Shaping a minibinder for a DUF3572 protein from Devosia

How do you grip a surface that is oily in some places and charged in others? That was the problem posed by this largely helical site on a DUF3572 domain-containing protein from Devosia sp. Covering its hydrocarbon side chains also meant approaching polar groups, which give up their water at a cost unless they find a new partner.

The target sequence, possibly a single domain of the protein, was: MQEKPFSSPDNAHQLHQGKILSEAGLGFLLNDPEELLRFMDISGYNPDSLRQALTSPELELAILSYFANNEPALLAMCANSGIKPSRFMSFVQNQGAGI

The starting design, a minibinder of 67 residues, was: MSEKEEEAKQLRKRIKNLKKSAKEIRKIMKKFKFDGESKQVIYFGYFTYDLQVIFVARLEERLKELE

Computed backbone of the complex, before any changes:
Amino acid sequence: MQEKPFSSPDNAHQLHQGKILSEAGLGFLLNDPEELLRFMDISGYNPDSLRQALTSPELELAILSYFANNEPALLAMCANSGIKPSRFMSFVQNQGAGI
Amino acid sequence: MSEKEEEAKQLRKRIKNLKKSAKEIRKIMKKFKFDGESKQVIYFGYFTYDLQVIFVARLEERLKELE
Repeated sequence: MQEKPFSSPDNAHQLHQGKILSEAGLGFLLNDPEELLRFMDISGYNPDSLRQALTSPELELAILSYFANNEPALLAMCANSGIKPSRFMSFVQNQGAGI
Repeated sequence: MSEKEEEAKQLRKRIKNLKKSAKEIRKIMKKFKFDGESKQVIYFGYFTYDLQVIFVARLEERLKELE
């Protein structure tokens, strides 16, 4: 019997939304040297590890966590990217509940 | 208007803004180099520029997949 792994359109949609939000976050960090340095200090990334991690799921999670825990940075990033802060926080809360 | 069309619109805006920032960072770093700014500051500026270039390339690939 052929069985596909458990996956659903909702899981694919959630993974895709996480990618969109983390791309907005990374774009903001790369345009703001002071914020980028703060992110690197808090997350422990250095220039070499950040360059190597650019496409990794681990970096995506680190970016989402950074903004979820730094409200002034979140508000600035959301204003820059046209994202509602409540959409960002709802996504992060849902990820904590159930991937 | 579809979610794919809205996503592509936001992606074009992000690419445009990153390209603009990359040009400005390169311009600023050239000026800092001419003015004798520290090597550490210049290194970090070009590091940021390199990441912006890589990220733009990734976003452009994603945009082509949406179109």

All structures and binding effects here were computed rather than measured, and they may be mistaken. The binder met the target with its first and second helices. Each trial made one or more swaps in the best binder so far, which I'll call the working design.

1. What Q52Y did to predicted binding was reduce it sharply. Gln52, on the binder's second helix, had hydrogen-bonded to the target's Asn31 and to the backbone of its Leu30. With tyrosine there, the binder could not be placed reliably. Presumably the bulky ring could not reproduce the bonds of a slender amide. The starting design stayed.

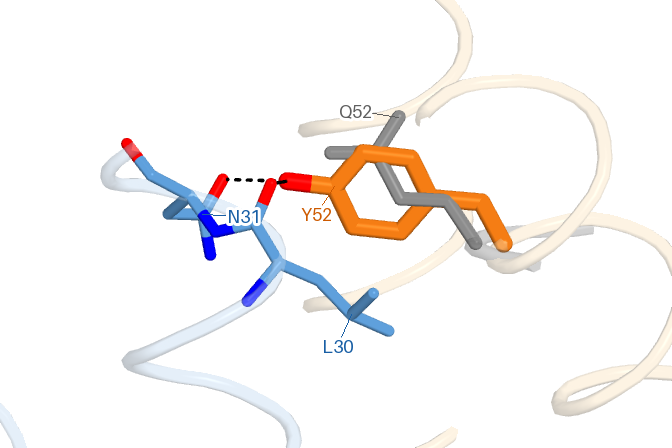
Q52Y is shown with target Leu30 and Asn31, the old side chain in gray, the new in orange and the target's residues in blue. The close-ups each come from a single predicted structure, whose polar contacts are dashed; the text goes by what most predictions agree on, which may be fewer bonds.

2. Against the target, the R58K form was predicted to perform on a par with the working design. On the second helix, lysine rested against target Thr55 just as arginine had. Apparently either long, positive side chain could supply that contact, and arginine was retained.

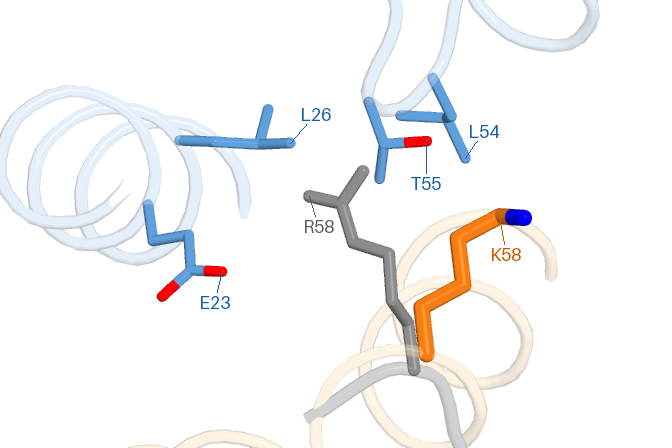
R58K is shown with target Glu23, Leu26, Leu54 and Thr55.

3. Together, E3R, I25G and F44M were predicted to be highly detrimental to binding. On the first helix, Glu3 had only grazed target His13, and Ile25 had no lasting contact. On the second, Phe44 had covered target Pro33, Leu36 and Leu37. No dependable complex emerged, and the swaps were dropped. Losing the ring may have hurt, or glycine may have loosened its helix.

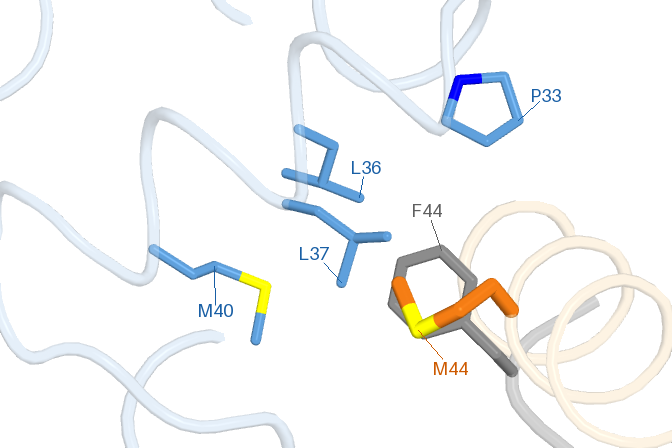
F44M is shown with target Pro33, Leu36, Leu37 and Met40.

4. Basically, L59R pushed predicted binding steeply downward. Leu59, on the second helix, had lain against target Glu23. You might expect arginine to pair with that acid, but the variant's position was left uncertain. The binder's Arg62 already formed a salt bridge with Glu23, so another large cation may have crowded it. Leucine stayed.

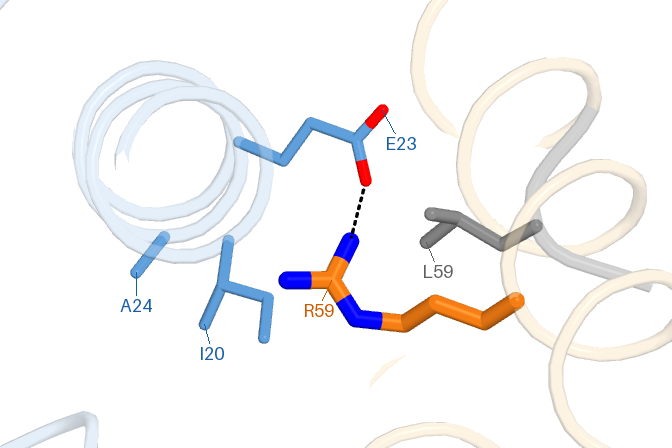
L59R is shown with target Ile20, Glu23 and Ala24.

5. Introducing E7L gave a large decline in predicted binding. Glu7, on the first helix, had hydrogen-bonded to target His16 and leaned on target Ile20. Leucine kept the Ile20 contact but had no polar group to offer the histidine. That suggested the hydrogen bond mattered, and glutamate remained.

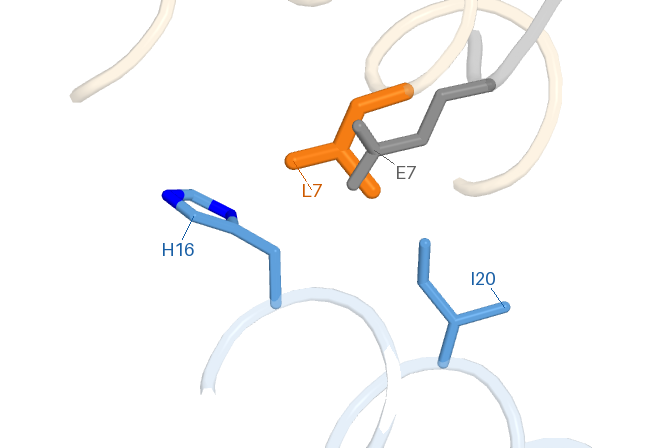
E7L is shown with target His16 and Ile20.

6. What T48V did to predicted binding was improve it. On the second helix, threonine and valine alike just brushed target Leu30 and Leu36, while the binder's Phe44 lost contact with target Pro33. The contacts therefore did not explain the gain. Exchanging a hydroxyl for a methyl may simply have suited these oily surroundings. Val48 entered the working design.

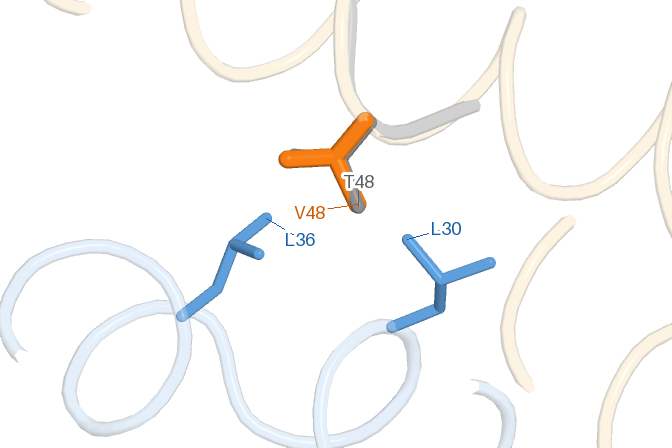
T48V is shown with target Leu30 and Leu36.

7. The form carrying R14G, L18Y and R62Y was predicted to perform far worse than the working design. On the first helix, Arg14 had lain across target Glu23 and Ala24, and Leu18 had skimmed target Gly27, Leu30 and Asn31. On the second, Arg62 had formed a salt bridge with target Glu23. The variant had no convincing placement and was discarded. The lost charge pair was one possible cause, alongside a more flexible helix or an oversized tyrosine.

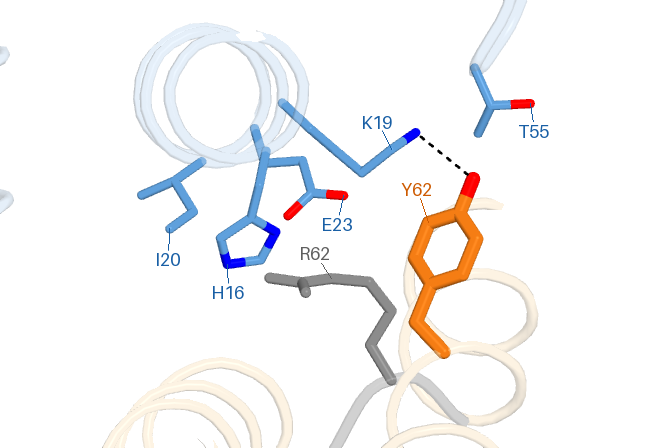
R62Y is shown with target residues including His16, Lys19, Ile20 and Glu23.

8. Q10F was expected to be strongly detrimental to binding. Gln10, on the first helix, had made only glancing contact with target Ser81. Phenylalanine reached target Ser81, Gly82 and Arg87, all just as faintly. Such light contacts did not account for so large a loss, though the ring may have been left poorly buried. Glutamine was kept.

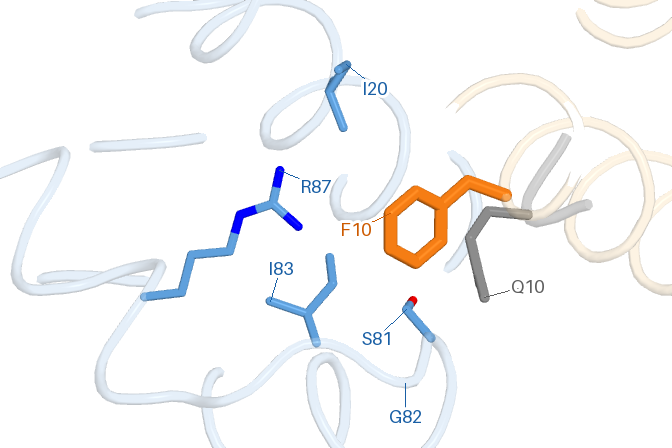
Q10F is shown with target Ile20, Ser81, Gly82, Ile83 and Arg87.

9. In combination, S21F, Q52M and R62Q drove computed binding far downward. The binder's Ser21, on the first helix, had hydrogen-bonded to target Asn31. On the second, Gln52 had bonded to the backbone of target Leu30, and Arg62 had paired with target Glu23. The new side chains lacked the chemistry to repeat those interactions, which plausibly explained why no clear binding arrangement appeared. None was carried forward.

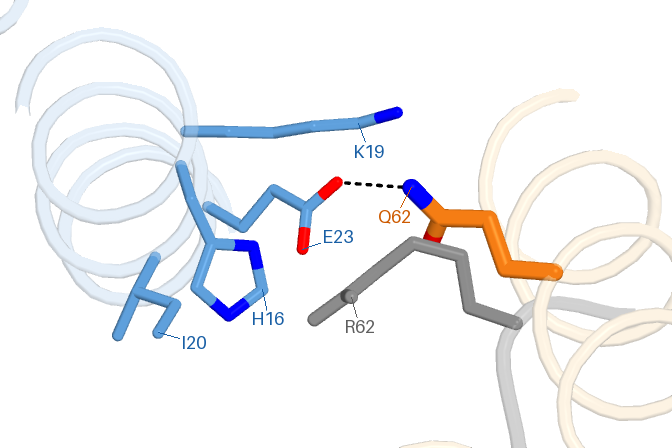
R62Q is shown with target His16, Lys19, Ile20 and Glu23.

10. With F47Q, L51I and F55Q in the second helix, what we got was a steep decline in predicted binding. Phe47 had spanned target Met40, Pro47, Leu50 and Arg51, whereas glutamine kept only Pro47. Phe55 had covered target Glu23, Leu26 and Leu30, whereas glutamine kept only Leu30. The binder's Ile51 retained the leucine's partners. Shrinking aromatic coverage thus looked the likelier cause, although no swap was tested alone. The working design stood.

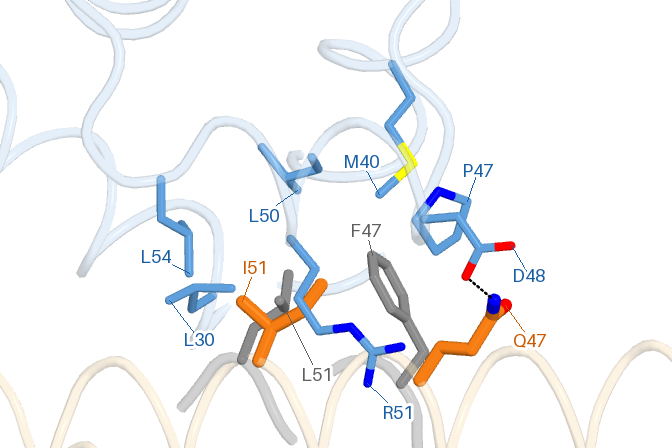
L51I and F47Q are shown with target residues including Leu30, Met40, Pro47, Leu50 and Arg51.

11. What K13H, L51M and I54P did to modelled binding was cut it severely. Lys13, on the first helix, had scarcely reached target Asn80. On the second, Leu51 had nestled among target Leu30, Leu50, Arg51 and Leu54, and Ile54 had met that same Leu54. The variant could not be positioned with confidence and was set aside. Proline interrupts a helix's backbone hydrogen bonds, making it a natural but unproven suspect.

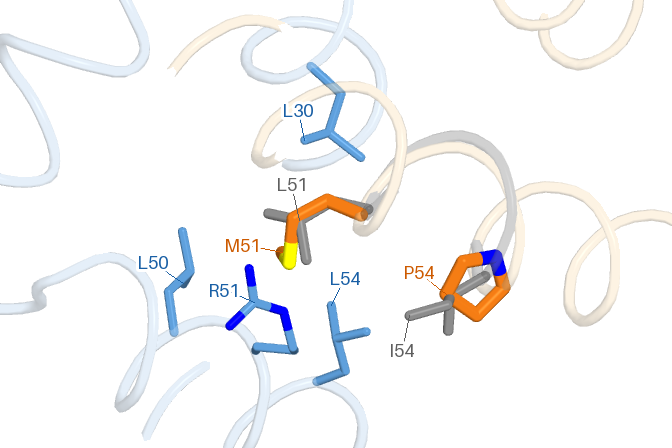
L51M and I54P are shown with target Leu30, Leu50, Arg51 and Leu54.

12. Against the target, the form with R14Y, L18D and F47K was computed to perform much worse than the working design. The binder's Tyr14 exchanged target Glu23 for Ile20 while keeping Ala24, and its Asp18 only grazed target Gly27. Lys47 gained a salt bridge to target Asp48 but, of the ring's former partners, kept only Pro47. Elsewhere some new packing appeared, but the binder's Asp50 lost its salt bridge to target Arg51, and its Gln52 lost the bond to target Leu30. The gains apparently could not repay the losses, and nothing was kept.

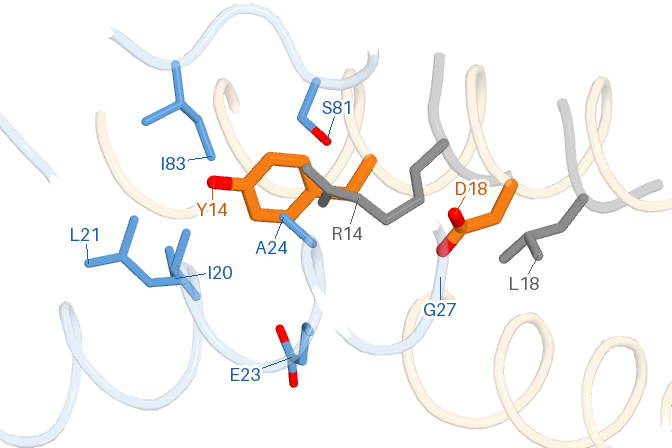
R14Y and L18D are shown with target residues including Ile20, Glu23, Ala24 and Gly27.

13. F44Y was predicted to be roughly neutral for binding. The binder's Phe44 had sat against target Leu36, Leu37 and Met40. Tyrosine instead contacted target Pro33 and Leu37 and hydrogen-bonded to the Pro33 backbone. The new bond may have offset the packing it gave up. Phenylalanine stayed.

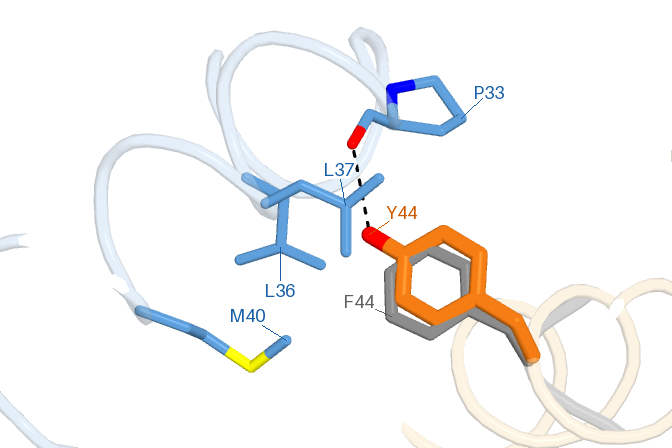
F44Y is shown with target Pro33, Leu36, Leu37 and Met40.

14. Basically, F47W, V48A and L51F sent predicted binding a long way down. The binder's Phe47 and Leu51 had fitted around target Leu50 and its neighbors, with Val48 lightly touching target Leu30 and Leu36. No trustworthy arrangement was found afterward. The larger rings may have overfilled a close-fitting surface, while alanine removed hydrophobic bulk beside them. All three swaps were dropped.

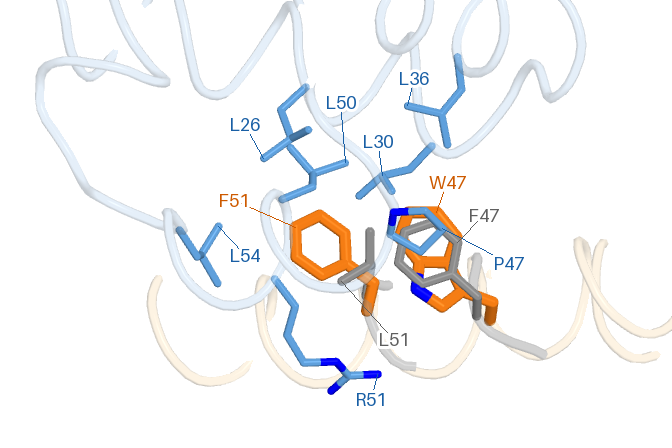
L51F and F47W are shown with target residues including Leu30, Pro47, Leu50, Arg51 and Leu54.

15. Introducing R14L brought an improvement in predicted binding. On the first helix, arginine had contacted target Glu23 and Ala24, and leucine kept only Glu23, so added contact was not the explanation. Arginine had made no salt bridge there, and perhaps a compact, uncharged side chain was cheaper to tuck into the interface. Leu14 joined Val48 in the working design.

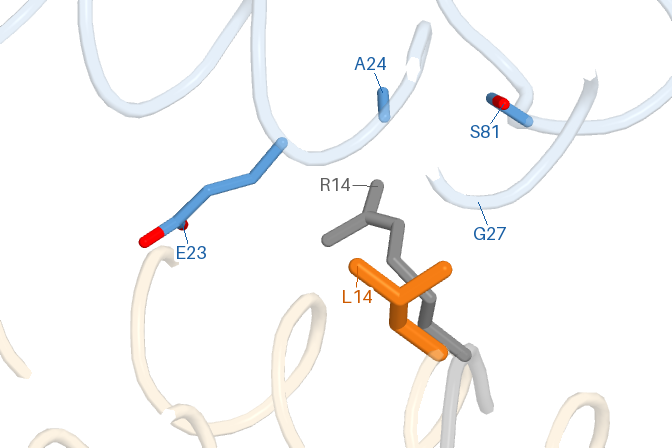
R14L is shown with target Glu23, Ala24, Gly27 and Ser81.

16. What N17S, S21G and R58L did to computed binding was improve it. On the first helix, Asn17 had hardly reached target Asn31, but Ser17 hydrogen-bonded to it through both side chain and backbone. Gly21 gave up the old serine's bond to Asn31, and the binder's Leu18 settled onto target Gly27. On the second helix, Leu58 kept contact with target Thr55, while Leu51 lost target Leu54. Smaller side chains may have let the first helix approach more closely, but no single swap could be credited. All three were carried forward.

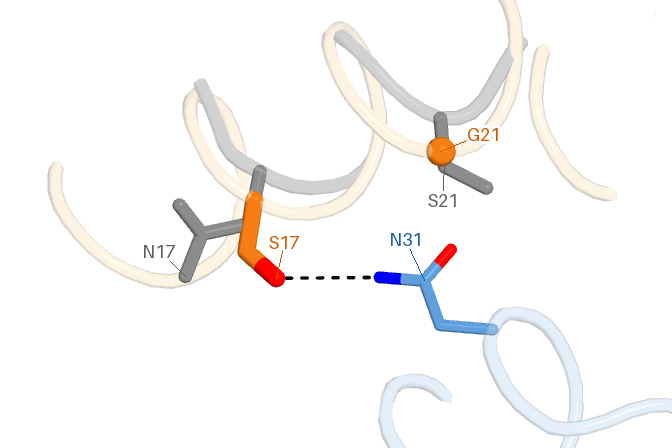
N17S and S21G are shown with target Asn31.

17. The form with S17L, F44G and D50Y was expected to perform far worse than the working design. The swaps removed the binder's Ser17 hydroxyl from target Asn31, its Phe44 ring from target Leu36, Leu37 and Met40, and its second-helix Asp50 charge from target Arg51. Any of these losses might have left the binder without a well-defined seat, as it was here. The variant was discarded.

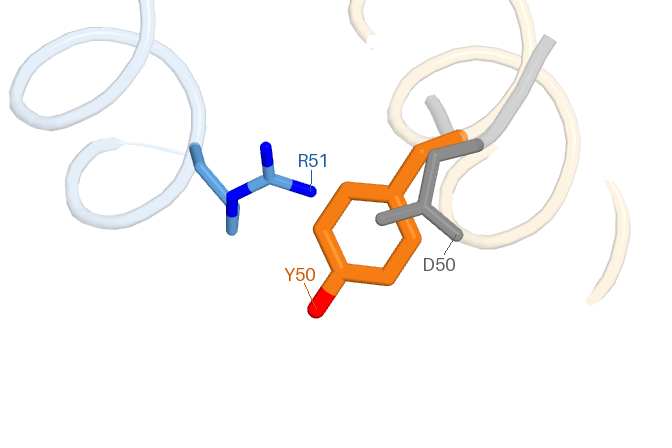
D50Y is shown with target Arg51, the variant laid onto the earlier design's pose.

18. Together, L18N, G21S and I54Q were predicted to be very detrimental to binding. The binder's Leu18 had pressed against target Gly27 and Leu30, which asparagine merely skimmed. Ser21 regained its hydrogen bond to target Asn31, but the binder's Ser17 and Gln52 lost theirs. Gln54 still met target Leu54, though with a more polar side chain. Poorer hydrophobic cover and rearranged hydrogen bonds may both have contributed, and the working design was unchanged.

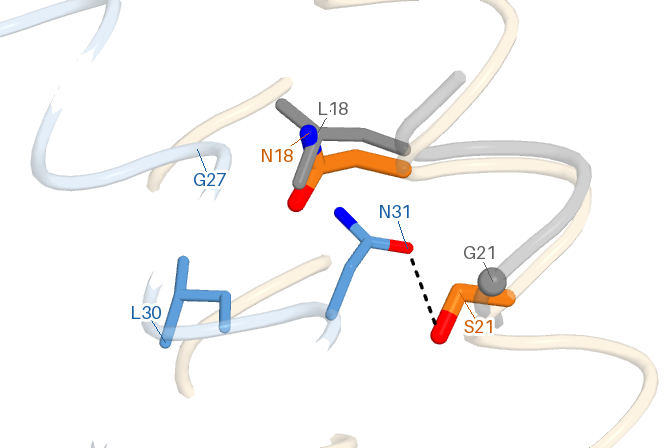
L18N and G21S are shown with target Gly27, Leu30 and Asn31.

The best design overall came from trial 16 and carried R14L, N17S, S21G, T48V and R58L. It was predicted to bind far better than the starting design, and its interface was modelled with confidence.

Its sequence was: MSEKEEEAKQLRKLIKSLKKGAKEIRKIMKKFKFDGESKQVIYFGYFVYDLQVIFVALLEERLKELE

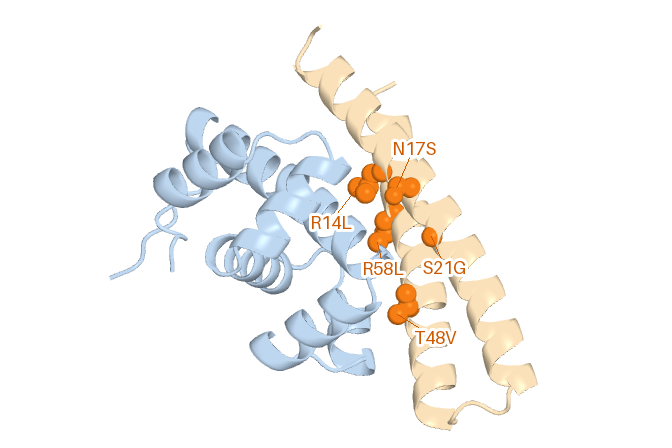
The whole final complex is shown with the target in pale blue, the binder in pale orange and the side chains that differ from the start as orange spheres.

So what did this target want? The predictions favored a hydrophobic face on the binder's second helix, with Phe44, Phe47, Leu51, Ile54 and Phe55 covering the target's leucine-rich surface and its Met40 and Pro47. Tyrosine served about as well at binder position 44, valine was preferred to threonine at 48, and leucine was preferred to arginine at 14 and 59. Position 58 seemed tolerant, while Leu18 added cover over target Gly27 and Leu30.

Around that face, the predictions favored well-matched polar partners. The binder's Glu7 bonded to target His16, and its Gln52 to target Asn31 and the Leu30 backbone, and single swaps supported both choices. Less directly, combined swaps supported Ser17 beside target Asn31 with a small Gly21 nearby, Asp50 opposite target Arg51, and Arg62 opposite target Glu23.

The predictions argued against leucine at binder position 7, phenylalanine at 10 and tyrosine at 52. They also disfavored combinations that made the hydrophobic face polar, enlarged its central side chains or put proline in the second helix.